The binder covers one face of a β-sheet in the DUF4156 domain-containing protein from Neisseria, along with a short helix and the loops beside it. This surface mixes positively charged arginines and lysines with exposed aliphatic and aromatic side chains. All structures and effects on binding described here are computed predictions, and none has been measured.

Target sequence: MKYTLLTITGAFFLLSACSSHTYIKTGKPEDIAQIKHICIIPNSKSTPATYHQNLAASLSAKGISSETVTLGDSRLYTPECKYNLRYHSTGNTKQIKKIAVLIRTPQYEVRRVKYTIKNSNDTIDQQTDAVVNLLLAH

Starting minibinder, 78 residues: QSSSEEEERRLLLALFQRYEEEYDRIFAKMMESDNGSTSEQWQRLRRGMARFLRRRRRGSSSLEELTEEFLEVLRRLQ

Predicted structure:
Amino acid sequence: MKYTLLTITGAFFLLSACSSHTYIKTGKPEDIAQIKHICIIPNSKSTPATYHQNLAASLSAKGISSETVTLGDSRLYTPECKYNLRYHSTGNTKQIKKIAVLIRTPQYEVRRVKYTIKNSNDTIDQQTDAVVNLLLAH
Amino acid sequence: QSSSEEEERRLLLALFQRYEEEYDRIFAKMMESDNGSTSEQWQRLRRGMARFLRRRRRGSSSLEELTEEFLEVLRRLQ
């Protein structure tokens, strides 16, 4: 009976180690605590097409307001949009498979996260919260 | 109110549109990379836009001259 328990424990650790892969690069970490508002640039090449709404909801839950600003809009270069968010995702309305997300200013990158999800039962909202937590960690 | 102000606004919007399209193309390449291999293109693009915005704010050069310089940056990224 002792060997059965050890086998189960080993399987749990291996499963956790292979479930996802995350890449993070931080350009300017001191800005993260100052972010109060983010201008989200919708990406027509991303799936689901509504994914910017999931990002906005997750940001709102963390006290960060957002608005959608069309790609190429000059508002991206105003103080109100000092921080903008770009993303590229693959998936559907129930789950994403991959997401790359970036917070930047016109002059510099604050942080980018690439998150690849494998063999997960998480909902799209849980996945989005995980990504946003990594994006805003300080 | 003047037609030259409106033309300047249209030029800026067209320039920003091209900048954001190039930025989006480079960012999409990051989805395919596990490291920062696209980082140099990002640095060049971002530095070019930062220079453009800084010099425009100072007013030391004409918009036409600044636009031409930035279009050269965009061309070299393709």
């Amino acid at each position: 009976m002792k060997y059965t328990l050890l086998t189960i424990t080993g399987a749990f650790f291996l499963l956790s180690a292979c479930s996802s892969h995350t890449y993070i690069k931080t350009g300017k970490p001191e800005d993260i605590a100052q972010i109060k508002h983010i201008c989200i640039i919708p990406n027509s090449k991303s799936t689901p097409a509504t994914y910017h709404q999931n990002l906005a909801a997750s940001l709102s839950a963390k006290g960060i307001s957002s608005e959608t600003v069309t790609l190429g809009d000059s508002r991206l270069y105003t103080p109100e949009c000092k921080y903008n968010l770009r993303y590229h995702s693959t998936g559907n309305t129930k789950q994403i498979k991959k997401i790359a997300v970036l917070i930047r200013t016109p002059q510099y990158e604050v942080r980018r996260v690439k998150y690849t999800i494998k063999n997960s039962n998480d909902t799209i909202d849980q996945q989005t919260d995980a990504v946003v937590n990594l994006l805003l960690a300080h | 109110q003047s037609s030259s102000e409106e033309e300047e606004r249209r030029l800026l919007l067209a320039l920003f549109q091209r900048y954001e399209e190039e930025y989006d193309r480079i960012f999409a390449k990051m989805m395919e990379s596990d490291n920062g291999s696209t980082s140099e293109q990002w640095q060049r693009l971002r530095r070019g836009m930062a220079r453009f915005l800084r010099r425009r704010r100072r007013g030391s050069s004409s918009l036409e001259e600044l636009t031409e310089e930035f279009l050269e940056v965009l061309r070299r990224l393709q």

At the start, most contacts come from the binder's first helix. Its F16 rests against target Y77, its E20 and D24 pair with target arginines, and its Y23, F27 and M31 lie across the sheet. A loop and the second helix add contacts at the edge. Each trial edits the current lead, the best design up to that point.

## Trial 1: E20F/N35E

The pair E20F/N35E is predicted to be harmful, and the starting design remains the current lead. Binder E20 forms salt bridges with target R86 and R104 and a hydrogen bond with target Y77, whereas N35, in the binder's loop, has no lasting contact. The variant cannot be placed reliably on the target. Losing the carboxylate is the likelier cause, although the two edits are not separated.

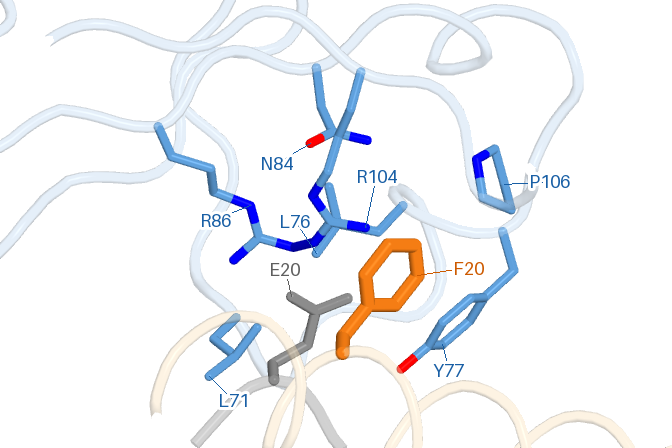
E20F, with the old side chain in gray, the new one in orange and target residues, including Y77, R86 and R104, in blue. Each close-up shows one of several predicted models, with close polar atoms joined by dashes; the text counts only contacts that most of the models share.

## Trial 2: Q17H/F27Q

Q17H/F27Q, in the first helix, is predicted to be harmful and is discarded. Binder Q17 only grazes target L71 and G72, but F27 covers a patch spanning target R86 to H88 and A100 to L102. No dependable bound arrangement emerges for the variant. A flexible, polar glutamine is probably a poor substitute for a ring lying on the sheet, though Q17H may contribute.

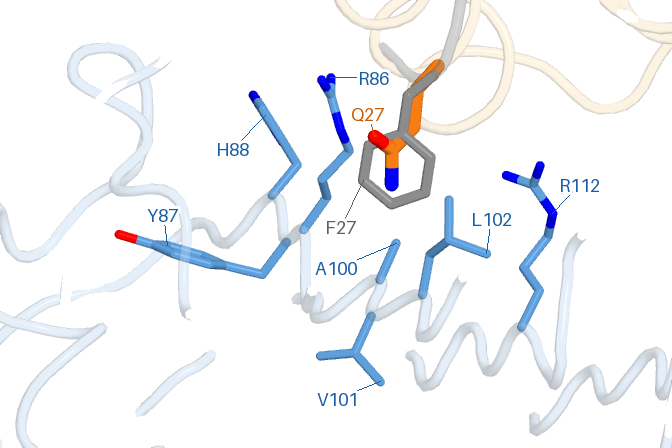
F27Q, shown with target R86, H88, A100 and L102.

## Trial 3: E20R/Y23L/F27L

Made together, E20R/Y23L/F27L are predicted to be harmful, so none is kept. They put a positive charge where the binder's acid meets target R86 and R104, and remove both rings that lie against target R86 and L102. Repulsion and poorer packing are both plausible, but the variant's position is too uncertain to show either.

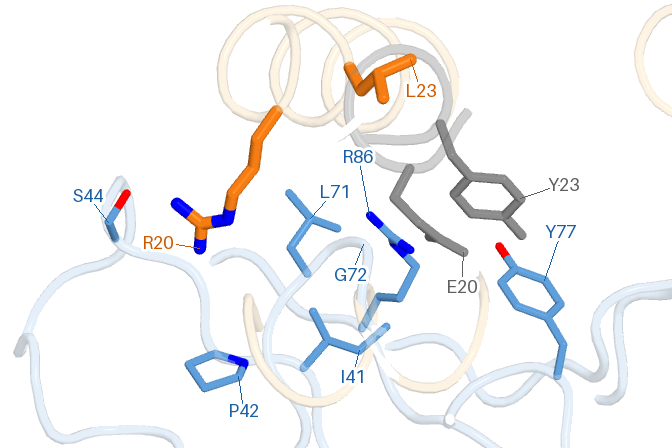
E20R and Y23L, with the variant laid onto the earlier design's pose near target L71, Y77 and R86.

## Trial 4: M31F

The single edit M31F is predicted to be helpful and gives a new current lead. Near the end of the first helix, the methionine contacts target H88, K98, I99 and A100. Phenylalanine keeps these partners and reaches target S89 and T90, with backbone hydrogen bonds to target K98 and K114. The broad ring probably covers the sheet more fully. Elsewhere, binder Y19 gains a hydrogen bond to the backbone of target P106, while binder W42 leaves target R112 and binder R46 loses its salt bridge to target E109.

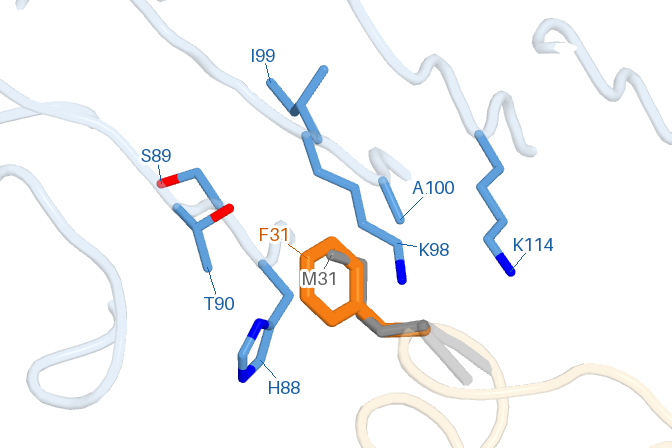
M31F among target H88, S89, T90, K98 and A100.

## Trial 5: F16M/E21D/M30R

F16M/E21D/M30R is predicted to be very harmful and is dropped. In the current lead, binder F16 meets target Y77, binder E21 hardly reaches target L71, and binder M30 leans on target R112. The variant has no trustworthy placement. An arginine facing target R112 could be repelled, and losing the ring at position 16 could also matter.

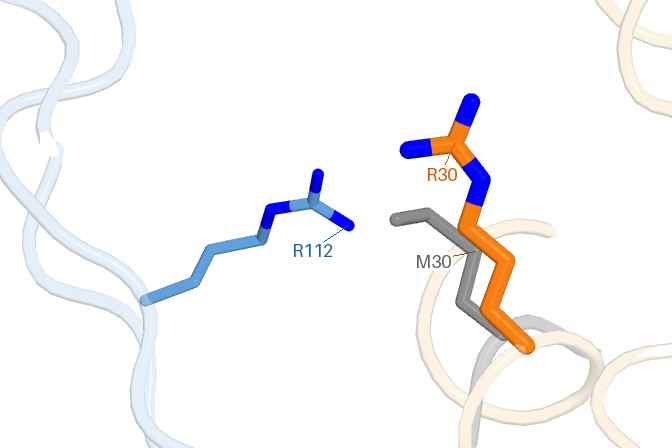
M30R beside target R112.

## Trial 6: E20Q

On its own, E20Q is predicted to be harmful, and the glutamate stays. Glutamine has nearly the same shape and can still form hydrogen bonds, but it cannot make salt bridges with target R86 and R104. With this small change the modelled complex becomes uncertain, which suggests that the negative charge itself matters here.

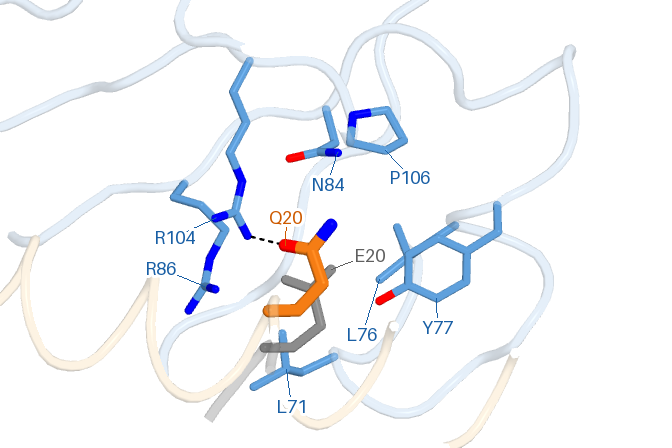
E20Q near target Y77, R86 and R104.

## Trial 7: E20P/E32N

The combination E20P/E32N is predicted to be strongly harmful and is not adopted. Binder E32 only brushes target K98, so suspicion falls on position 20. Proline removes the acid and, lacking a backbone amide hydrogen, may also distort the first helix. This remains an inference, since no reliable complex is obtained.

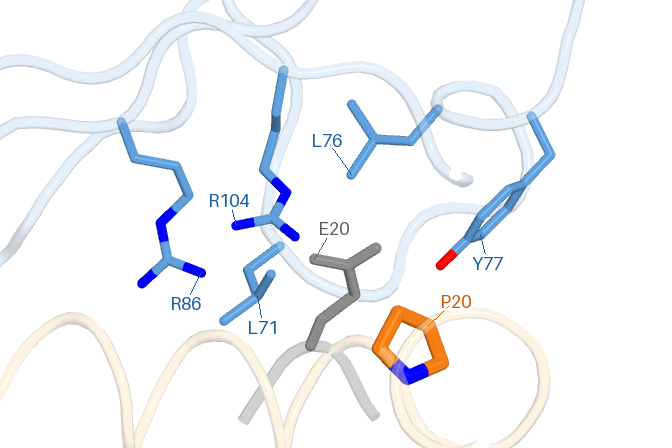
E20P with target L71, Y77, R86 and R104.

## Trial 8: F16Y/W42F

F16Y/W42F is predicted to be helpful, and both edits enter the current lead. The new tyrosine lies against target Y77, as phenylalanine does before it. In the second helix, the smaller ring at position 42 contacts target R112 in place of L102. Binder R46 regains its salt bridge to target E109, and binder D24 now touches target L71. The second helix may settle better with less bulk, but neither edit can be credited alone.

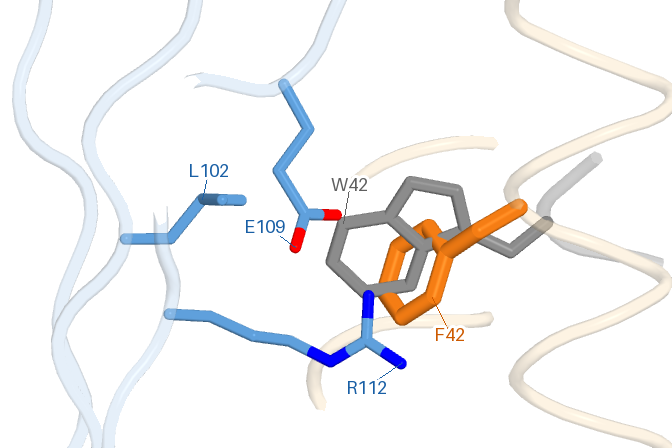
W42F alongside target L102, E109 and R112.

## Trial 9: E20D/R46L

The edits E20D/R46L are predicted to be helpful and are carried forward. Aspartate, though shorter, preserves the salt bridges to target R86 and R104 and the hydrogen bond to target Y77. Leucine at binder position 46 still lies against target Y108 and E109. It gives up the salt bridge to E109 but also removes a positive charge close to target R112. The gain may come from that relief, from a less flexible acid at position 20, or from both.

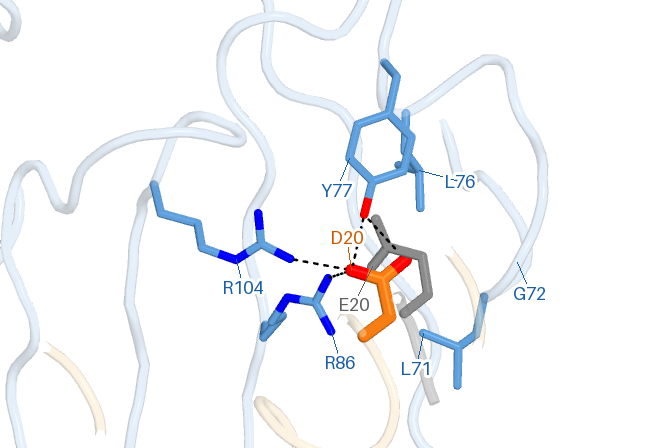
E20D, shown with target Y77, R86 and R104.

## Trial 10: Y19F

Removing a hydroxyl group through Y19F is predicted to be harmful, so the current lead keeps its tyrosine. That residue contacts target Y77 and R104 and donates a hydrogen bond to the backbone of target P106. Phenylalanine cannot make this bond, and it lies against target R104, P106 and Q107 without reaching Y77. Either loss could account for the result.

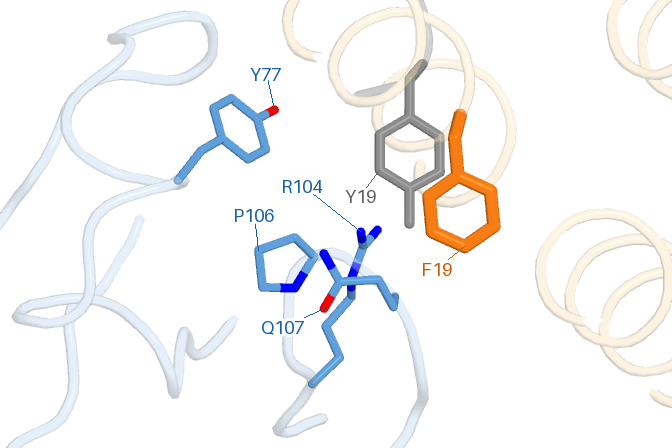
Y19F among target Y77, R104, P106 and Q107.

## Trial 11: Y19F/Y23L

Y19F/Y23L is predicted to be harmless, with no clear gain, and the current lead is unchanged. Binder F19 again lacks the hydrogen bond but this time stays against target Y77. Leucine at position 23 retains target R86 and R104 and leaves target L102 to binder F42, while binder L53 reaches target P106. Such repacking may offset the cost of Y19F, whose effect evidently depends on its neighbours.

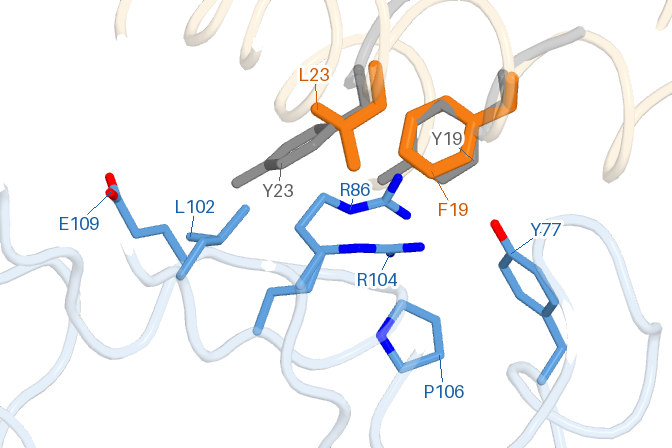
Y23L and Y19F with target Y77, R86, L102 and R104.

## Trial 12: Y19H/F31A/G36A

The triple edit Y19H/F31A/G36A is predicted to be helpful, and this variant becomes the current lead. Histidine trades the tyrosine's hydrogen bond to target P106 for one to target Y77, while the side chain of binder D20 switches its hydrogen bond from Y77 to the backbone of target G72. Binder Y16 also gains contact with target S74.

Alanine at position 31 keeps only target H88 from the phenylalanine's broad footprint, and binder loop position 36 has no persistent contact before or after. The reorganized hydrogen bonds may outweigh the lost packing, but the trial does not show that either alanine helps in itself.

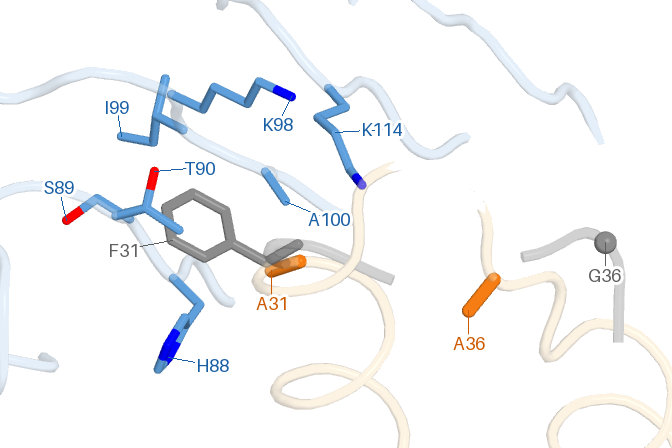
F31A and G36A, shown with target H88, T90, K98 and K114.

## Trial 13: S39R

In the second helix, S39R is predicted to be harmless but brings no advantage and is not retained. The serine's hydrogen bond to target R112 gives way to a like charge near that arginine, and binder F42 shifts from target R112 to L102. The exchange looks unfavorable, and the contacts do not explain why it is tolerated.

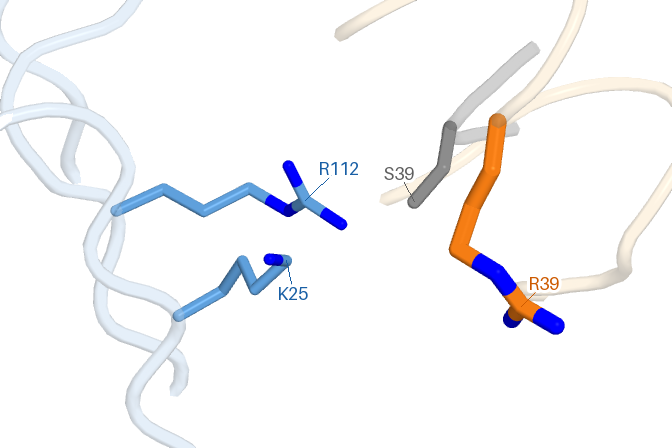
S39R with target K25 and R112.

## Trial 14: L46F/R57K

L46F/R57K is predicted to be harmless, about level with the current lead, which stays in place. Binder L46 contacts target Q107, Y108 and E109, and phenylalanine extends this to target R104 and P106. Neither side chain at binder position 57 engages the target consistently. Covering more of this edge thus brings no evident predicted benefit.

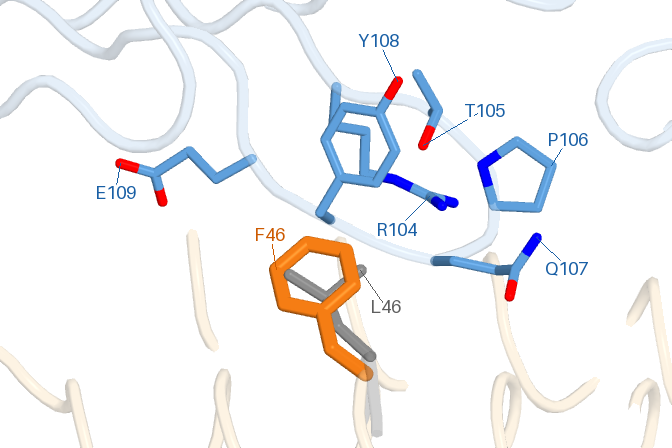
L46F beside the target segment from R104 to E109.

## Trial 15: Y16K/R47I/A50G

Y16K/R47I/A50G is predicted to be very harmful and is set aside. Lysine at position 16 still reaches target Y77 but loses target S74. Binder H19 parts from target Y77, and binder D20 returns its hydrogen bond from target G72 to Y77. The other two edits reduce contact with target Q107, and glycine may also destabilize the second helix, so several causes are possible.

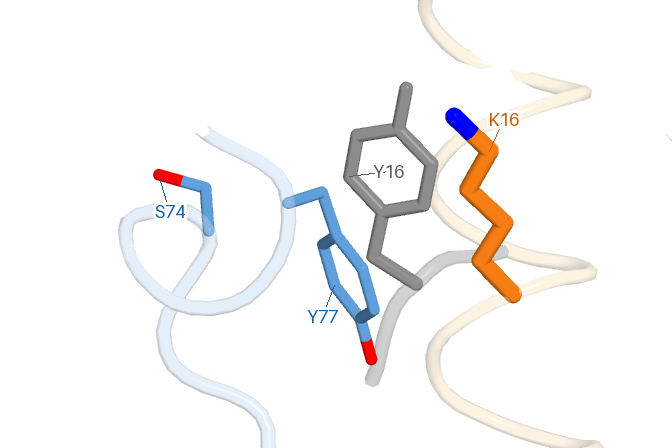
Y16K next to target S74 and Y77.

## Trial 16: Y16W/Y23P

The pair Y16W/Y23P is predicted to be severely harmful, leaving the current lead as it is. How the variant would sit on the target is unresolved. Proline removes the ring that covers target R86, L102 and R104 and probably disrupts the first helix. Whether tryptophan fits beside target S74 and Y77 cannot be judged separately.

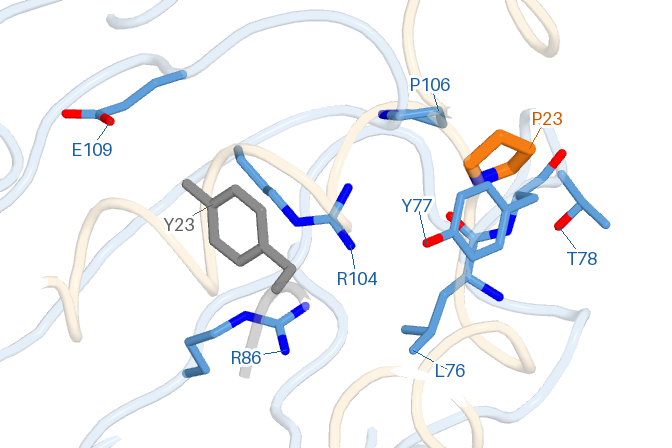
Y23P, with the variant superposed on the earlier design's pose near target Y77, R86 and R104.

## Trial 17: Y16L/R47Y

Y16L/R47Y is predicted to be strongly harmful and is also left behind. Leucine contacts target Y77 and makes a backbone hydrogen bond to it, but loses target S74, while binder position 47 loses its marginal contact with target Q107. As in trial 15, binder H19 separates from target Y77 and binder D20 loses its bond to target G72. The recurrence suggests that a ring at position 16 supports this network, although both trials also alter position 47.

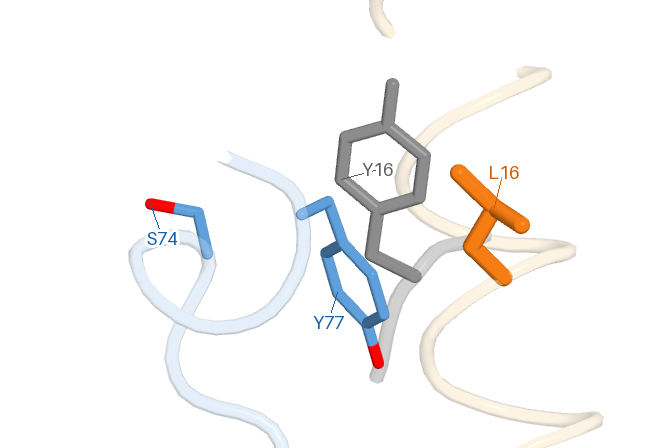
Y16L next to target S74 and Y77.

## The resulting design and the target's preferences

The best design is the one from trial 12, which is predicted to be far better than the start. It carries F16Y/Y19H/E20D/M31A/G36A/W42F/R46L, with position 31 having passed through phenylalanine.

Final sequence: QSSSEEEERRLLLALYQRHDEEYDRIFAKMAESDNASTSEQFQRLLRGMARFLRRRRRGSSSLEELTEEFLEVLRRLQ

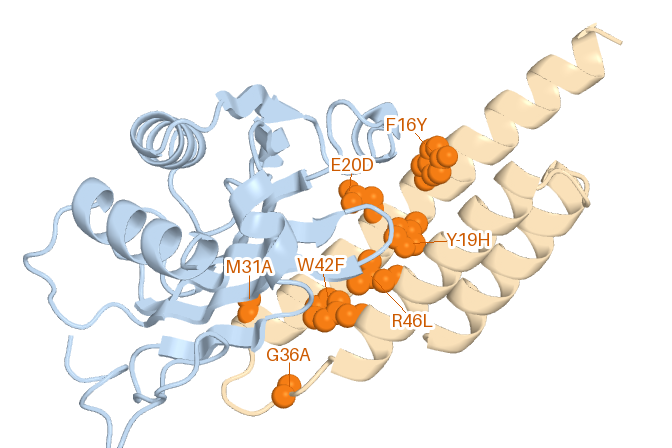
The whole final complex, with the target in pale blue, the binder in pale orange and side chains that differ from the start as orange spheres.

The predictions favor a helix that presents an acid at binder position 20 to target R86 and R104, with binder D24 also pairing with R86. Either glutamate or aspartate serves, and the best design has aspartate. Around target Y77, they favor an aromatic ring at binder position 16 and a ring able to form hydrogen bonds at 19, although phenylalanine at 19 is tolerated alongside L23. Over the sheet, they favor keeping binder F27, which is only ever replaced together with other residues, and tyrosine at 23, or leucine when paired with F19.

The margins allow more freedom. Binder position 31 appears in improved designs as both phenylalanine and alanine, position 39 accepts serine or arginine, and hydrophobic side chains suit positions 42 and 46. The predictions argue against neutralizing or reversing the charge at position 20, placing proline within the first helix, and combinations that strip the ring from position 16 or 27.